Biochemist: The target is an Hpt domain-containing protein from Pleomorphomonas. The site is mostly helical, with greasy side chains lying among glutamates and glutamines. How can a nanobody cover the first kind without stranding the polar groups of the second?

The target sequence: MNDDERMNGSPIDLRHLAEQTFGNAELEAEVLRLFLKQSRDCLDRLSATPDAGIAHLLLGSARGIGARAVAEAASALESALLRGSDGGADLVRLREAVAAATAFVEARLGGRG

The starting nanobody, numbered sequentially along its chain: QVQLQESGGGLVQAGGSLRLSCAASGNISDFFMVGWYRQAPGKERELVASIYLRRITNYADSVKGRFTISRDNAKNTVYLQMNSLKPEDTAVYYCAAQNLLGLGSLRGGVDGIDYWGQGTQVTVSS

Computed backbone of the complex, before any changes:
Amino acid sequence: MNDDERMNGSPIDLRHLAEQTFGNAELEAEVLRLFLKQSRDCLDRLSATPDAGIAHLLLGSARGIGARAVAEAASALESALLRGSDGGADLVRLREAVAAATAFVEARLGGRG
Amino acid sequence: QVQLQESGGGLVQAGGSLRLSCAASGNISDFFMVGWYRQAPGKERELVASIYLRRITNYADSVKGRFTISRDNAKNTVYLQMNSLKPEDTAVYYCAAQNLLGLGSLRGGVDGIDYWGQGTQVTVSS
């Protein structure tokens, strides 16, 4: 239903991204490259050791670029870890969301405007 | 801890110029963004000019063509050259910086700023 639209829609809210980068294409590209680096680093660290602070960092980065599914999954993981849960299911969902966002970003940086 | 110190404010007649400086205790090349905000009496603090990733500049529409942001990495200082000043430019001007870590606030909104200077008053008389 409505969650299906969000899961099947664009992984990045491009209107939000344009607002955050002032419509500047060069800034947009650099921000997306930083997101790819940060999301990979965060996932590697979370896979080694659950850490609410790392989930929080990824949540902030995801909100900044409009990666809503990543933000939702990172928030869920952060909340689970703060409650003392292991967050395993939330980490799986986070990996899936990051993979979808990564594929979209790589396609966009690969020459599609 | 990074500290930002503004200087160069003052009183100037309309049509005049001022150059603001912001000296940083940390390396300004390590910030995602450095920039200038201003707050006029009774108004919200607003972005004036910013440098992202050492080279990508952005300006508020109200100052485009009149203000220029620049930096001197050797002096670890950010500048705002303000030309053709108008009474509506009267405000306290703040230097601001945002760390590379976390893209949590990419807009020039105040919530994402990690470091603020104390502010310097600019007053433009008619």

Structural biologist: All the structures and outcomes here are computed, and none has been tested experimentally. At the start, the binder's CDR2 lies against target F22, E26, L27 and E30, while CDR3 reaches Q20, V31, S61 and G64. Each variant is compared with the baseline, the best design so far.

Biochemist: Binder Y52, in CDR2, rests against target F22 and L27. What does Y52R do?

Structural biologist: It is predicted to bind more weakly, and no reliable pose emerges. A charged, flexible side chain probably makes a poor partner for those hydrophobic residues.

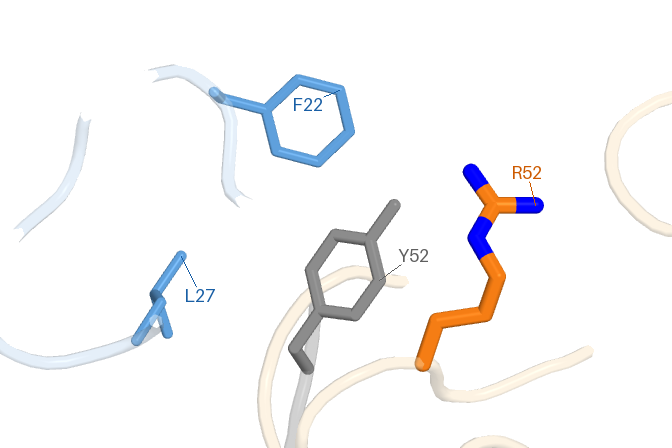
Y52R beside target F22 and L27, with the old side chain gray, the new one orange and target residues blue. In every panel, a dashed line is a polar contact in that particular model; only those that persist from model to model count as bonds in the text.

Biochemist: N58, also in CDR2, touches target F22. What about N58W?

Structural biologist: That is expected to be a stronger binder, and becomes the baseline. W58 meets the same F22, plausibly with a broader aromatic surface, although binder L106 loses touch with target V31.

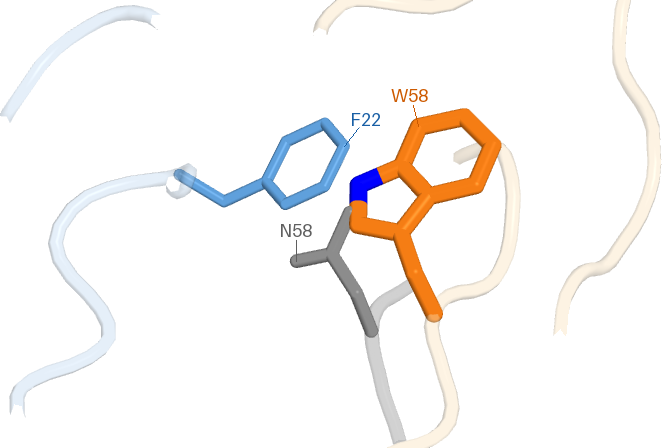
N58W with target F22.

Biochemist: In CDR3, L101 contacts target V31, L34, F35 and S61, and its backbone hydrogen-bonds to Q38 and S61. And L101Y?

Structural biologist: Predicted binding is about the same, so the baseline stays. The tyrosine trades those contacts for target L57, while binder L106 regains V31 and makes a backbone hydrogen bond to Q20. Gains and losses may cancel.

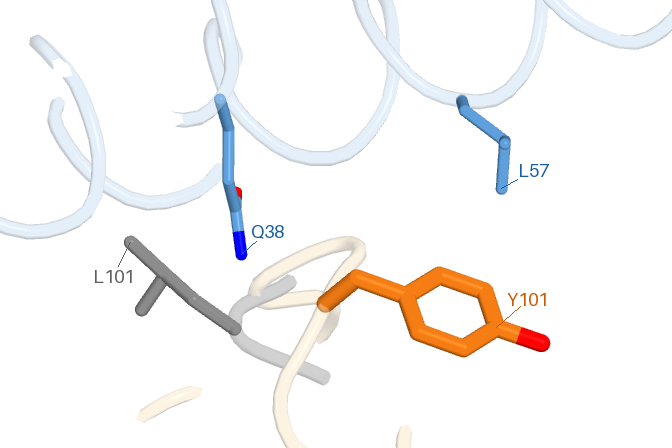
L101Y with target Q38 and L57, the old binder laid onto the new pose.

Biochemist: Take L101Y+L103M. Besides those L101 contacts, it affects L103, which touches target R63 and bonds backbone to backbone with G60.

Structural biologist: Again predicted binding is essentially unchanged, and neither substitution is kept. The pose shifts: Y101 lies against target Q38 and C42 and hydrogen-bonds to D41, while M103 takes over V31 and L34. The loop seems able to cover that patch in different ways.

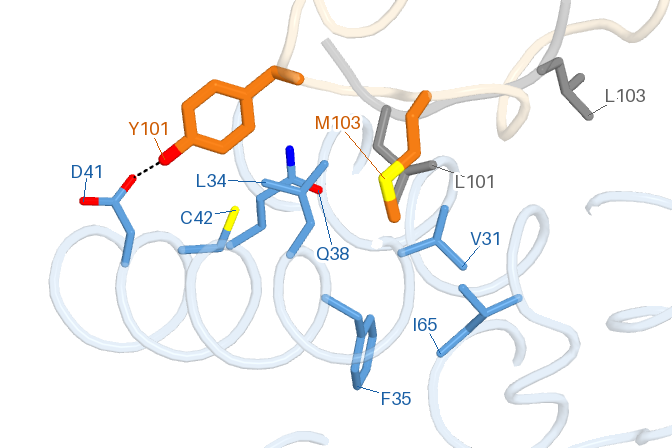
L101Y+L103M near target V31, L34, Q38, D41 and C42, the old binder laid onto the new pose.

Biochemist: R107, in CDR3, leans on target Q20. What happens with R107S?

Structural biologist: It is expected to bind about as well, and the baseline stands. Serine hydrogen-bonds to Q20 through its backbone, which suggests the long cationic side chain is dispensable here.

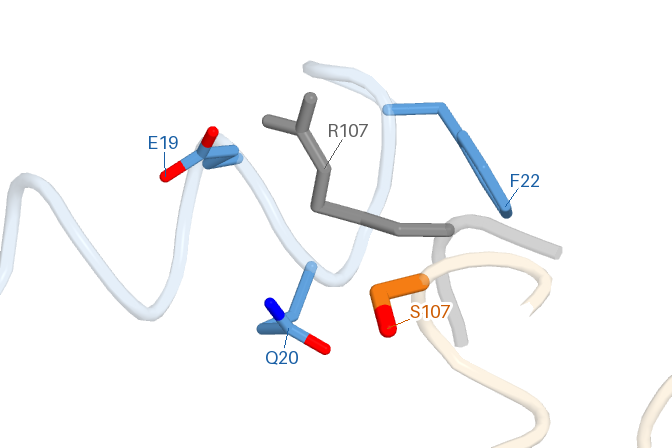
R107S with target E19, Q20 and F22.

Biochemist: What about L101Y+L106I? L101 is still on the target's V31 and L34 patch, and L106 touches Q20 and G64.

Structural biologist: The pair is predicted to bind more tightly, and both carry forward. Y101 meets Q38. I106 keeps the leucine's partners, adds V31 and I65, and makes a backbone hydrogen bond to Q20; binder R107 gains hydrogen bonds to E19 and Q20. Since L101Y alone was neutral, the branched isoleucine probably makes the difference, at least alongside Y101.

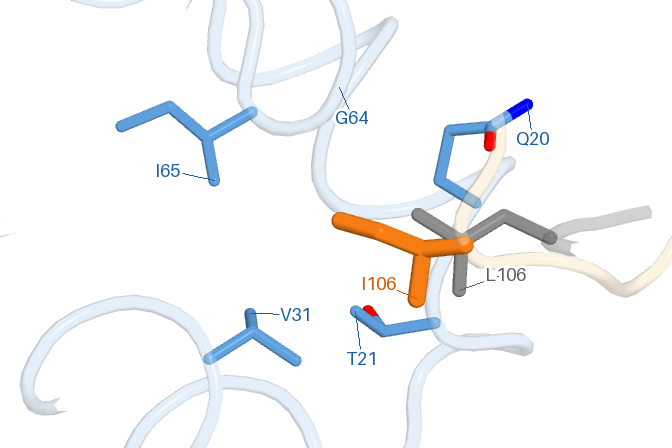
L106I with target Q20, V31, G64 and I65.

Biochemist: Over in CDR1, F32 touches target V31. How does F32G fare?

Structural biologist: It is a far poorer predicted binder and is dropped. Glycine makes no lasting target contact, and binder I106 loses G64 and I65. Removing the side chain may leave a gap or loosen the neighboring loops.

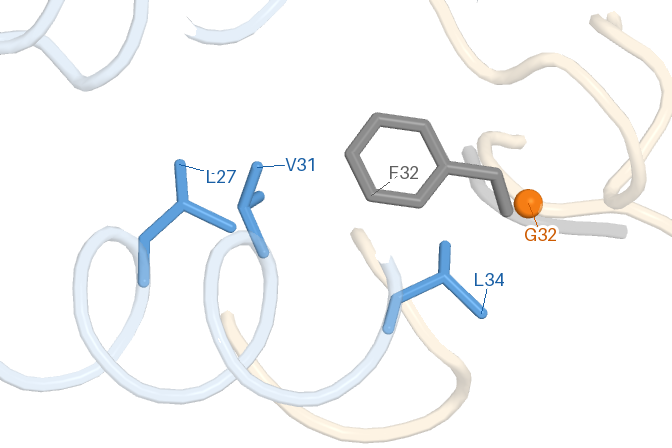
F32G with target L27, V31 and L34.

Biochemist: I56, in CDR2, sits against target E26, L27 and E30. And I56Y?

Structural biologist: Weaker binding is predicted, so isoleucine stays. Tyrosine reaches the same residues, but binder R55 loses its salt bridge to E26, and I106 loses V31 and I65. Despite some new CDR3 contacts, the larger ring appears to disturb the fit.

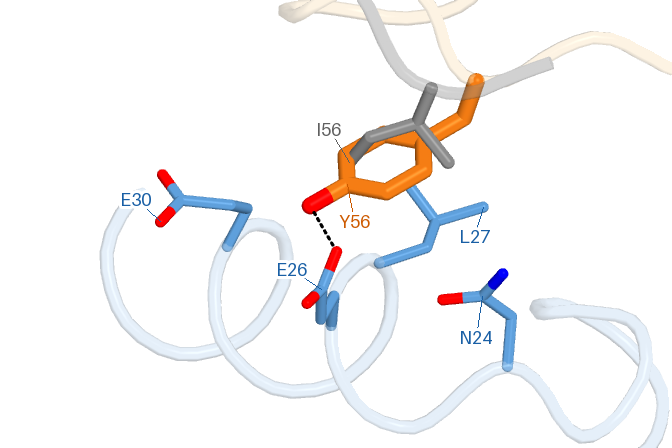
I56Y with target E26, L27 and E30.

Biochemist: Then I56V+Y101W, changing that same isoleucine and the tyrosine that rests on target Q38?

Structural biologist: This is expected to be a weaker binder too, and is set aside. V56 no longer reaches E30, W101 only grazes Q38, and binder R107 loses its backbone bond to Q20. Either substitution could be responsible.

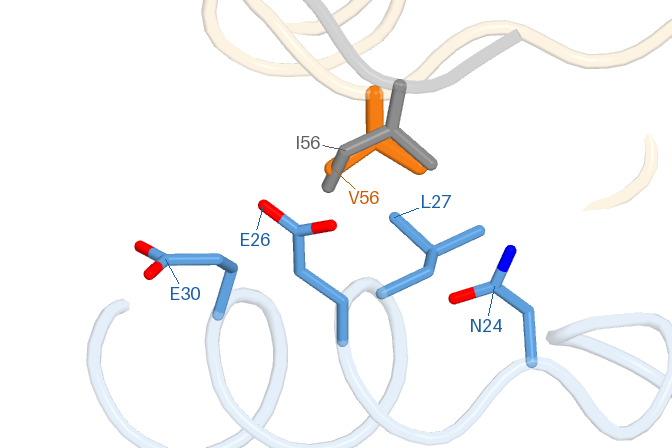
I56V with target E26, L27 and E30.

Biochemist: In CDR3, L103 now only brushes target L34, G60, S61 and G64, and S105 hydrogen-bonds to Q20. What does L103M+S105D give?

Structural biologist: A better predicted binder, and the new baseline. M103 settles against V31, L34, F35 and S61, whereas D105 has little contact with Q20. Flexible methionine may fill the hydrophobic patch well, but L103M brought no gain in its earlier pairing, and neither substitution is isolated here.

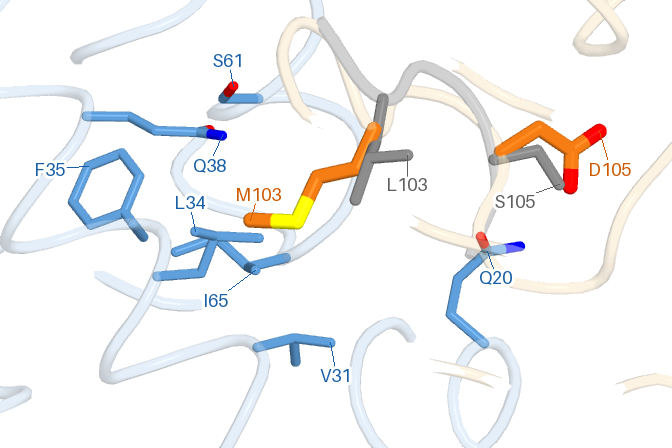
L103M+S105D with target Q20, V31, L34, F35 and S61.

Biochemist: Consider W58V+L100G+M103L+I106L. W58 touches target F22, and L100 in CDR3 touches L34 with a backbone bond to Q38. M103 covers the patch you just described, and I106 meets Q20, T21, V31 and G64.

Structural biologist: It is predicted to bind much more weakly, so none is retained. V58 still reaches F22, but G100 has no stable contact, L103 keeps only L34 from that patch, and L106 keeps only V31. Thinner hydrophobic coverage is a likely cause, though no single substitution can be blamed.

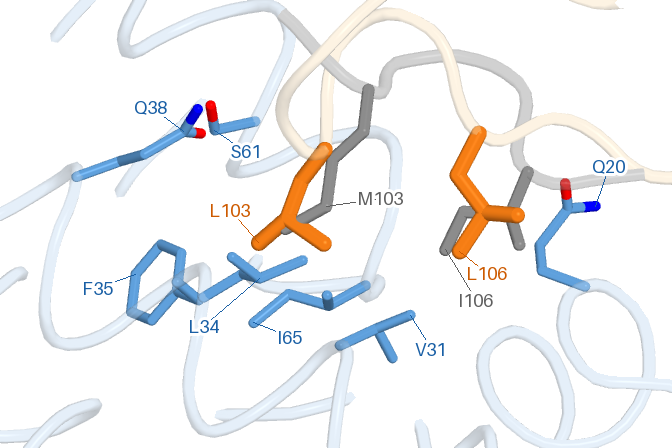
M103L+I106L with target Q20, V31, L34, F35 and S61.

Biochemist: And Y52F+R107F? Y52 lies against target F22 and L27. R107 touches E19, Q20 and F22, with hydrogen bonds to E19's backbone and to Q20.

Structural biologist: That is expected to be a much weaker binder, and the baseline holds. F52 keeps the tyrosine's partners. F107 loses the hydrogen bonds and contacts Q20, T21 and V31, while binder I106 loses Q20 and T21. The new ring may crowd its neighbor, although the missing hydroxyl at 52 could also matter.

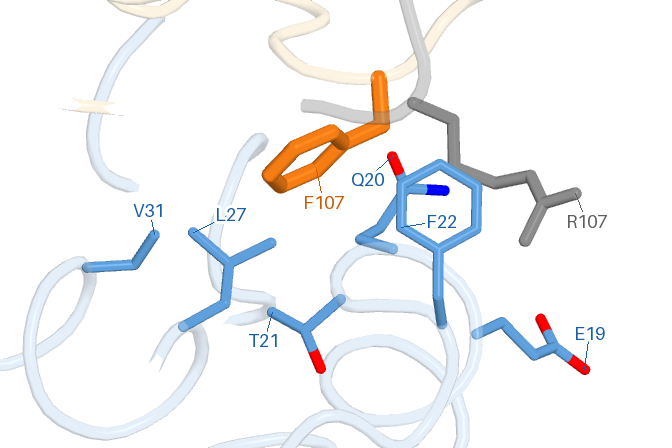
R107F with target E19, Q20, T21, F22 and V31.

Biochemist: Back to F32, currently against target V31 and L34. What about F32L?

Structural biologist: Tighter binding is predicted, and L32 joins the baseline. Leucine only skims those residues, binder R107 regains its backbone-to-backbone bond with Q20, and R55 loses a salt bridge to E30. The contacts don't readily explain the gain. Given the glycine result, moderate bulk may help support the loops.

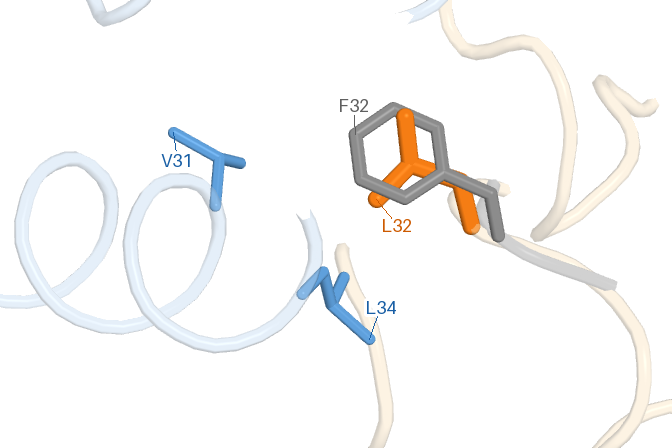
F32L with target V31 and L34.

Biochemist: What of Y52G+R107L? The tyrosine still meets target F22 and L27, and the arginine touches Q20 and F22 while hydrogen-bonding to E19 and Q20.

Structural biologist: It is a far poorer predicted binder, with no dependable pose, and is not kept. Losing an aromatic ring and a polar side chain together may weaken the grip around F22, but their effects can't be separated.

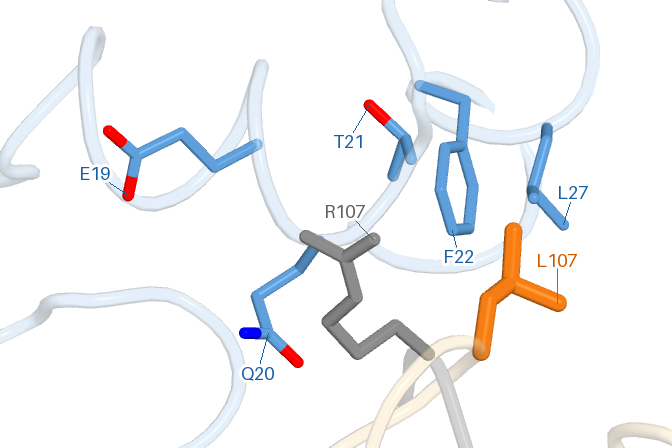
R107L with target E19, Q20, F22 and L27.

Biochemist: G104, in CDR3, makes only glancing contact with target Q20, G60, R63 and G64. And G104T?

Structural biologist: Predicted binding hardly moves, so glycine remains. Threonine rests against G60, where there seems to be room for a small side chain but little to gain.

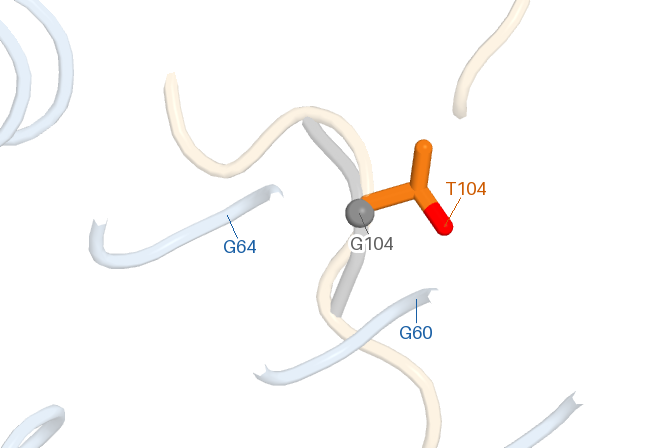
G104T with target G60 and G64.

Biochemist: Take L53V+R55Y+L100T+R107L. In CDR2, L53 touches target E30 and L34, and R55 forms a salt bridge with E26. L100 meets L34 and Q38, and R107 holds E19, Q20 and F22.

Structural biologist: Much weaker binding is expected, and the baseline is unchanged. V53 loses L34, Y55 replaces the salt bridge with hydrogen bonds to E26 and E30, and T100 keeps the leucine's contacts. L107 loses the bond to E19. Every variant with a hydrophobic residue at 107 has fared badly, which is suggestive, but each carried other substitutions.

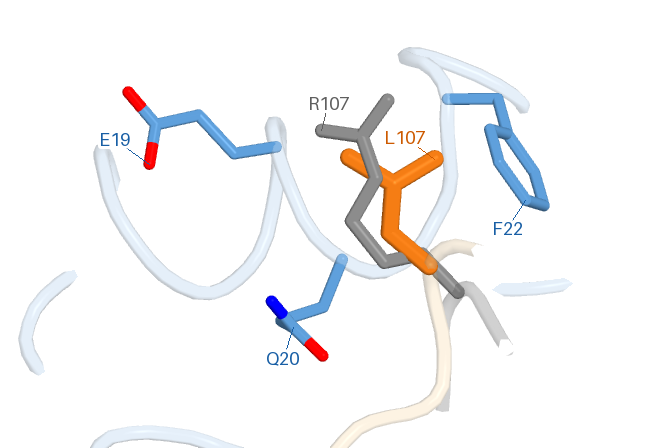
R107L with target E19, Q20 and F22.

Biochemist: How about R55H+W58H+G102W+R107N? R55 pairs with target E26, W58 touches F22, and R107 has those same partners. G102, in CDR3, just brushes Q38, L57, G60 and S61.

Structural biologist: This is predicted to bind more tightly and becomes the baseline. W102 lies against V31, L34, S61 and I65 and hydrogen-bonds to the S61 backbone, while binder M103 moves over to H56 and L57. H55 hydrogen-bonds to E26, H58 keeps F22, N107 keeps Q20 and F22, and D105 gains a hydrogen bond to Q20. Tryptophan suits a greasy patch with a backbone acceptor nearby, but its share of the gain is not isolated.

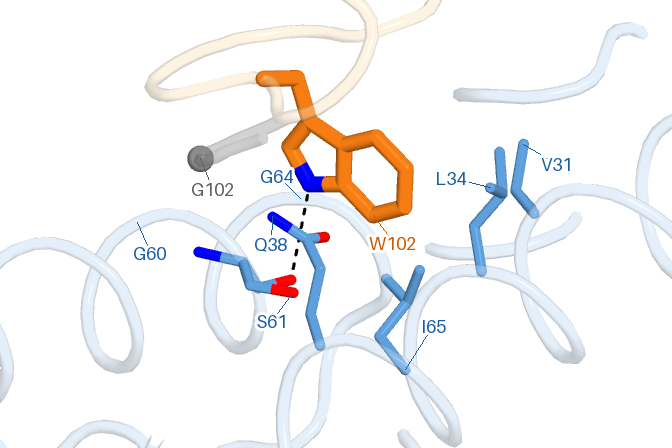
G102W with target V31, L34, S61 and I65.

Biochemist: I106 touches target V31 and G64, with its backbone bonded to Q20. What does I106Y do?

Structural biologist: It is expected to be a much weaker binder, so isoleucine stays. Y106 keeps the backbone bond but loses V31 and G64, and binder W102 loses L34 and its bond to S61. The ring is probably too bulky for this spot.

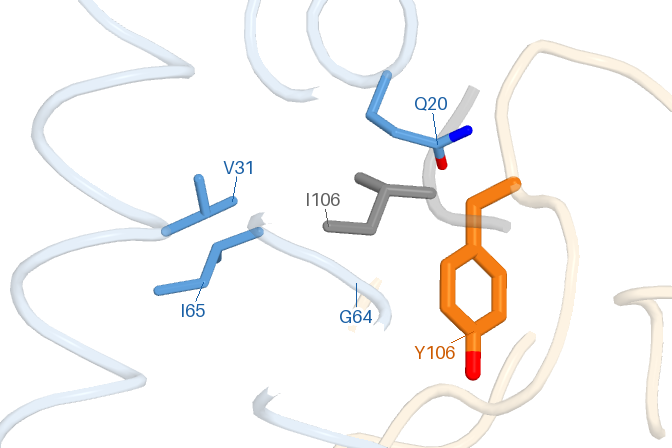
I106Y with target Q20, V31, G64 and I65.

Biochemist: Which design comes out best overall?

Structural biologist: The baseline carrying F32L+R55H+N58H+L101Y+G102W+L103M+S105D+L106I+R107N relative to the start. It is a far better predicted binder than the starting nanobody, and its interface is modelled with confidence.

Its sequence: QVQLQESGGGLVQAGGSLRLSCAASGNISDFLMVGWYRQAPGKERELVASIYLRHITHYADSVKGRFTISRDNAKNTVYLQMNSLKPEDTAVYYCAAQNLYWMGDINGGVDGIDYWGQGTQVTVSS

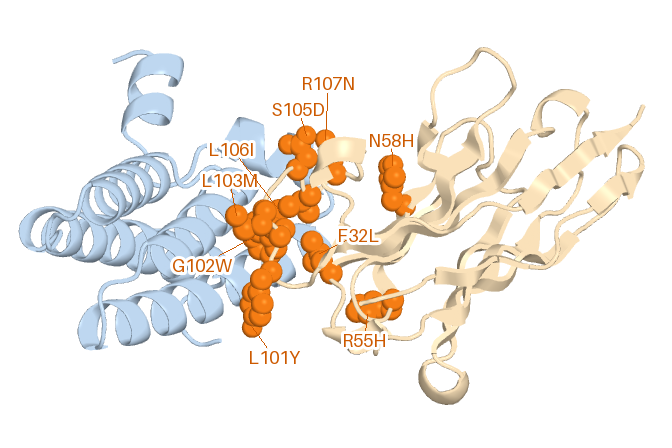
The whole final complex, with the target pale blue, the binder pale orange and side chains that differ from the start as orange spheres.

Biochemist: So what does this target want from a binder?

Structural biologist: The predictions favor hydrophobic coverage of target V31, L34 and I65, supplied by binder W102 and a compact I106, with L100 and M103 alongside. Around target F22 and L27, they favor Y52, I56 and an aromatic ring at 58. The polar edges suit hydrogen-bonding partners: H55 for target E26, and D105 and the backbones of 106 and 107 for Q20. Arginine seems unnecessary at 55 or 107, and leucine is preferred at 32.

They disfavor glycine at 32, arginine at 52, and tyrosine at 56 or 106. Hydrophobic residues at 107 also look risky, though that evidence comes only from combined substitutions.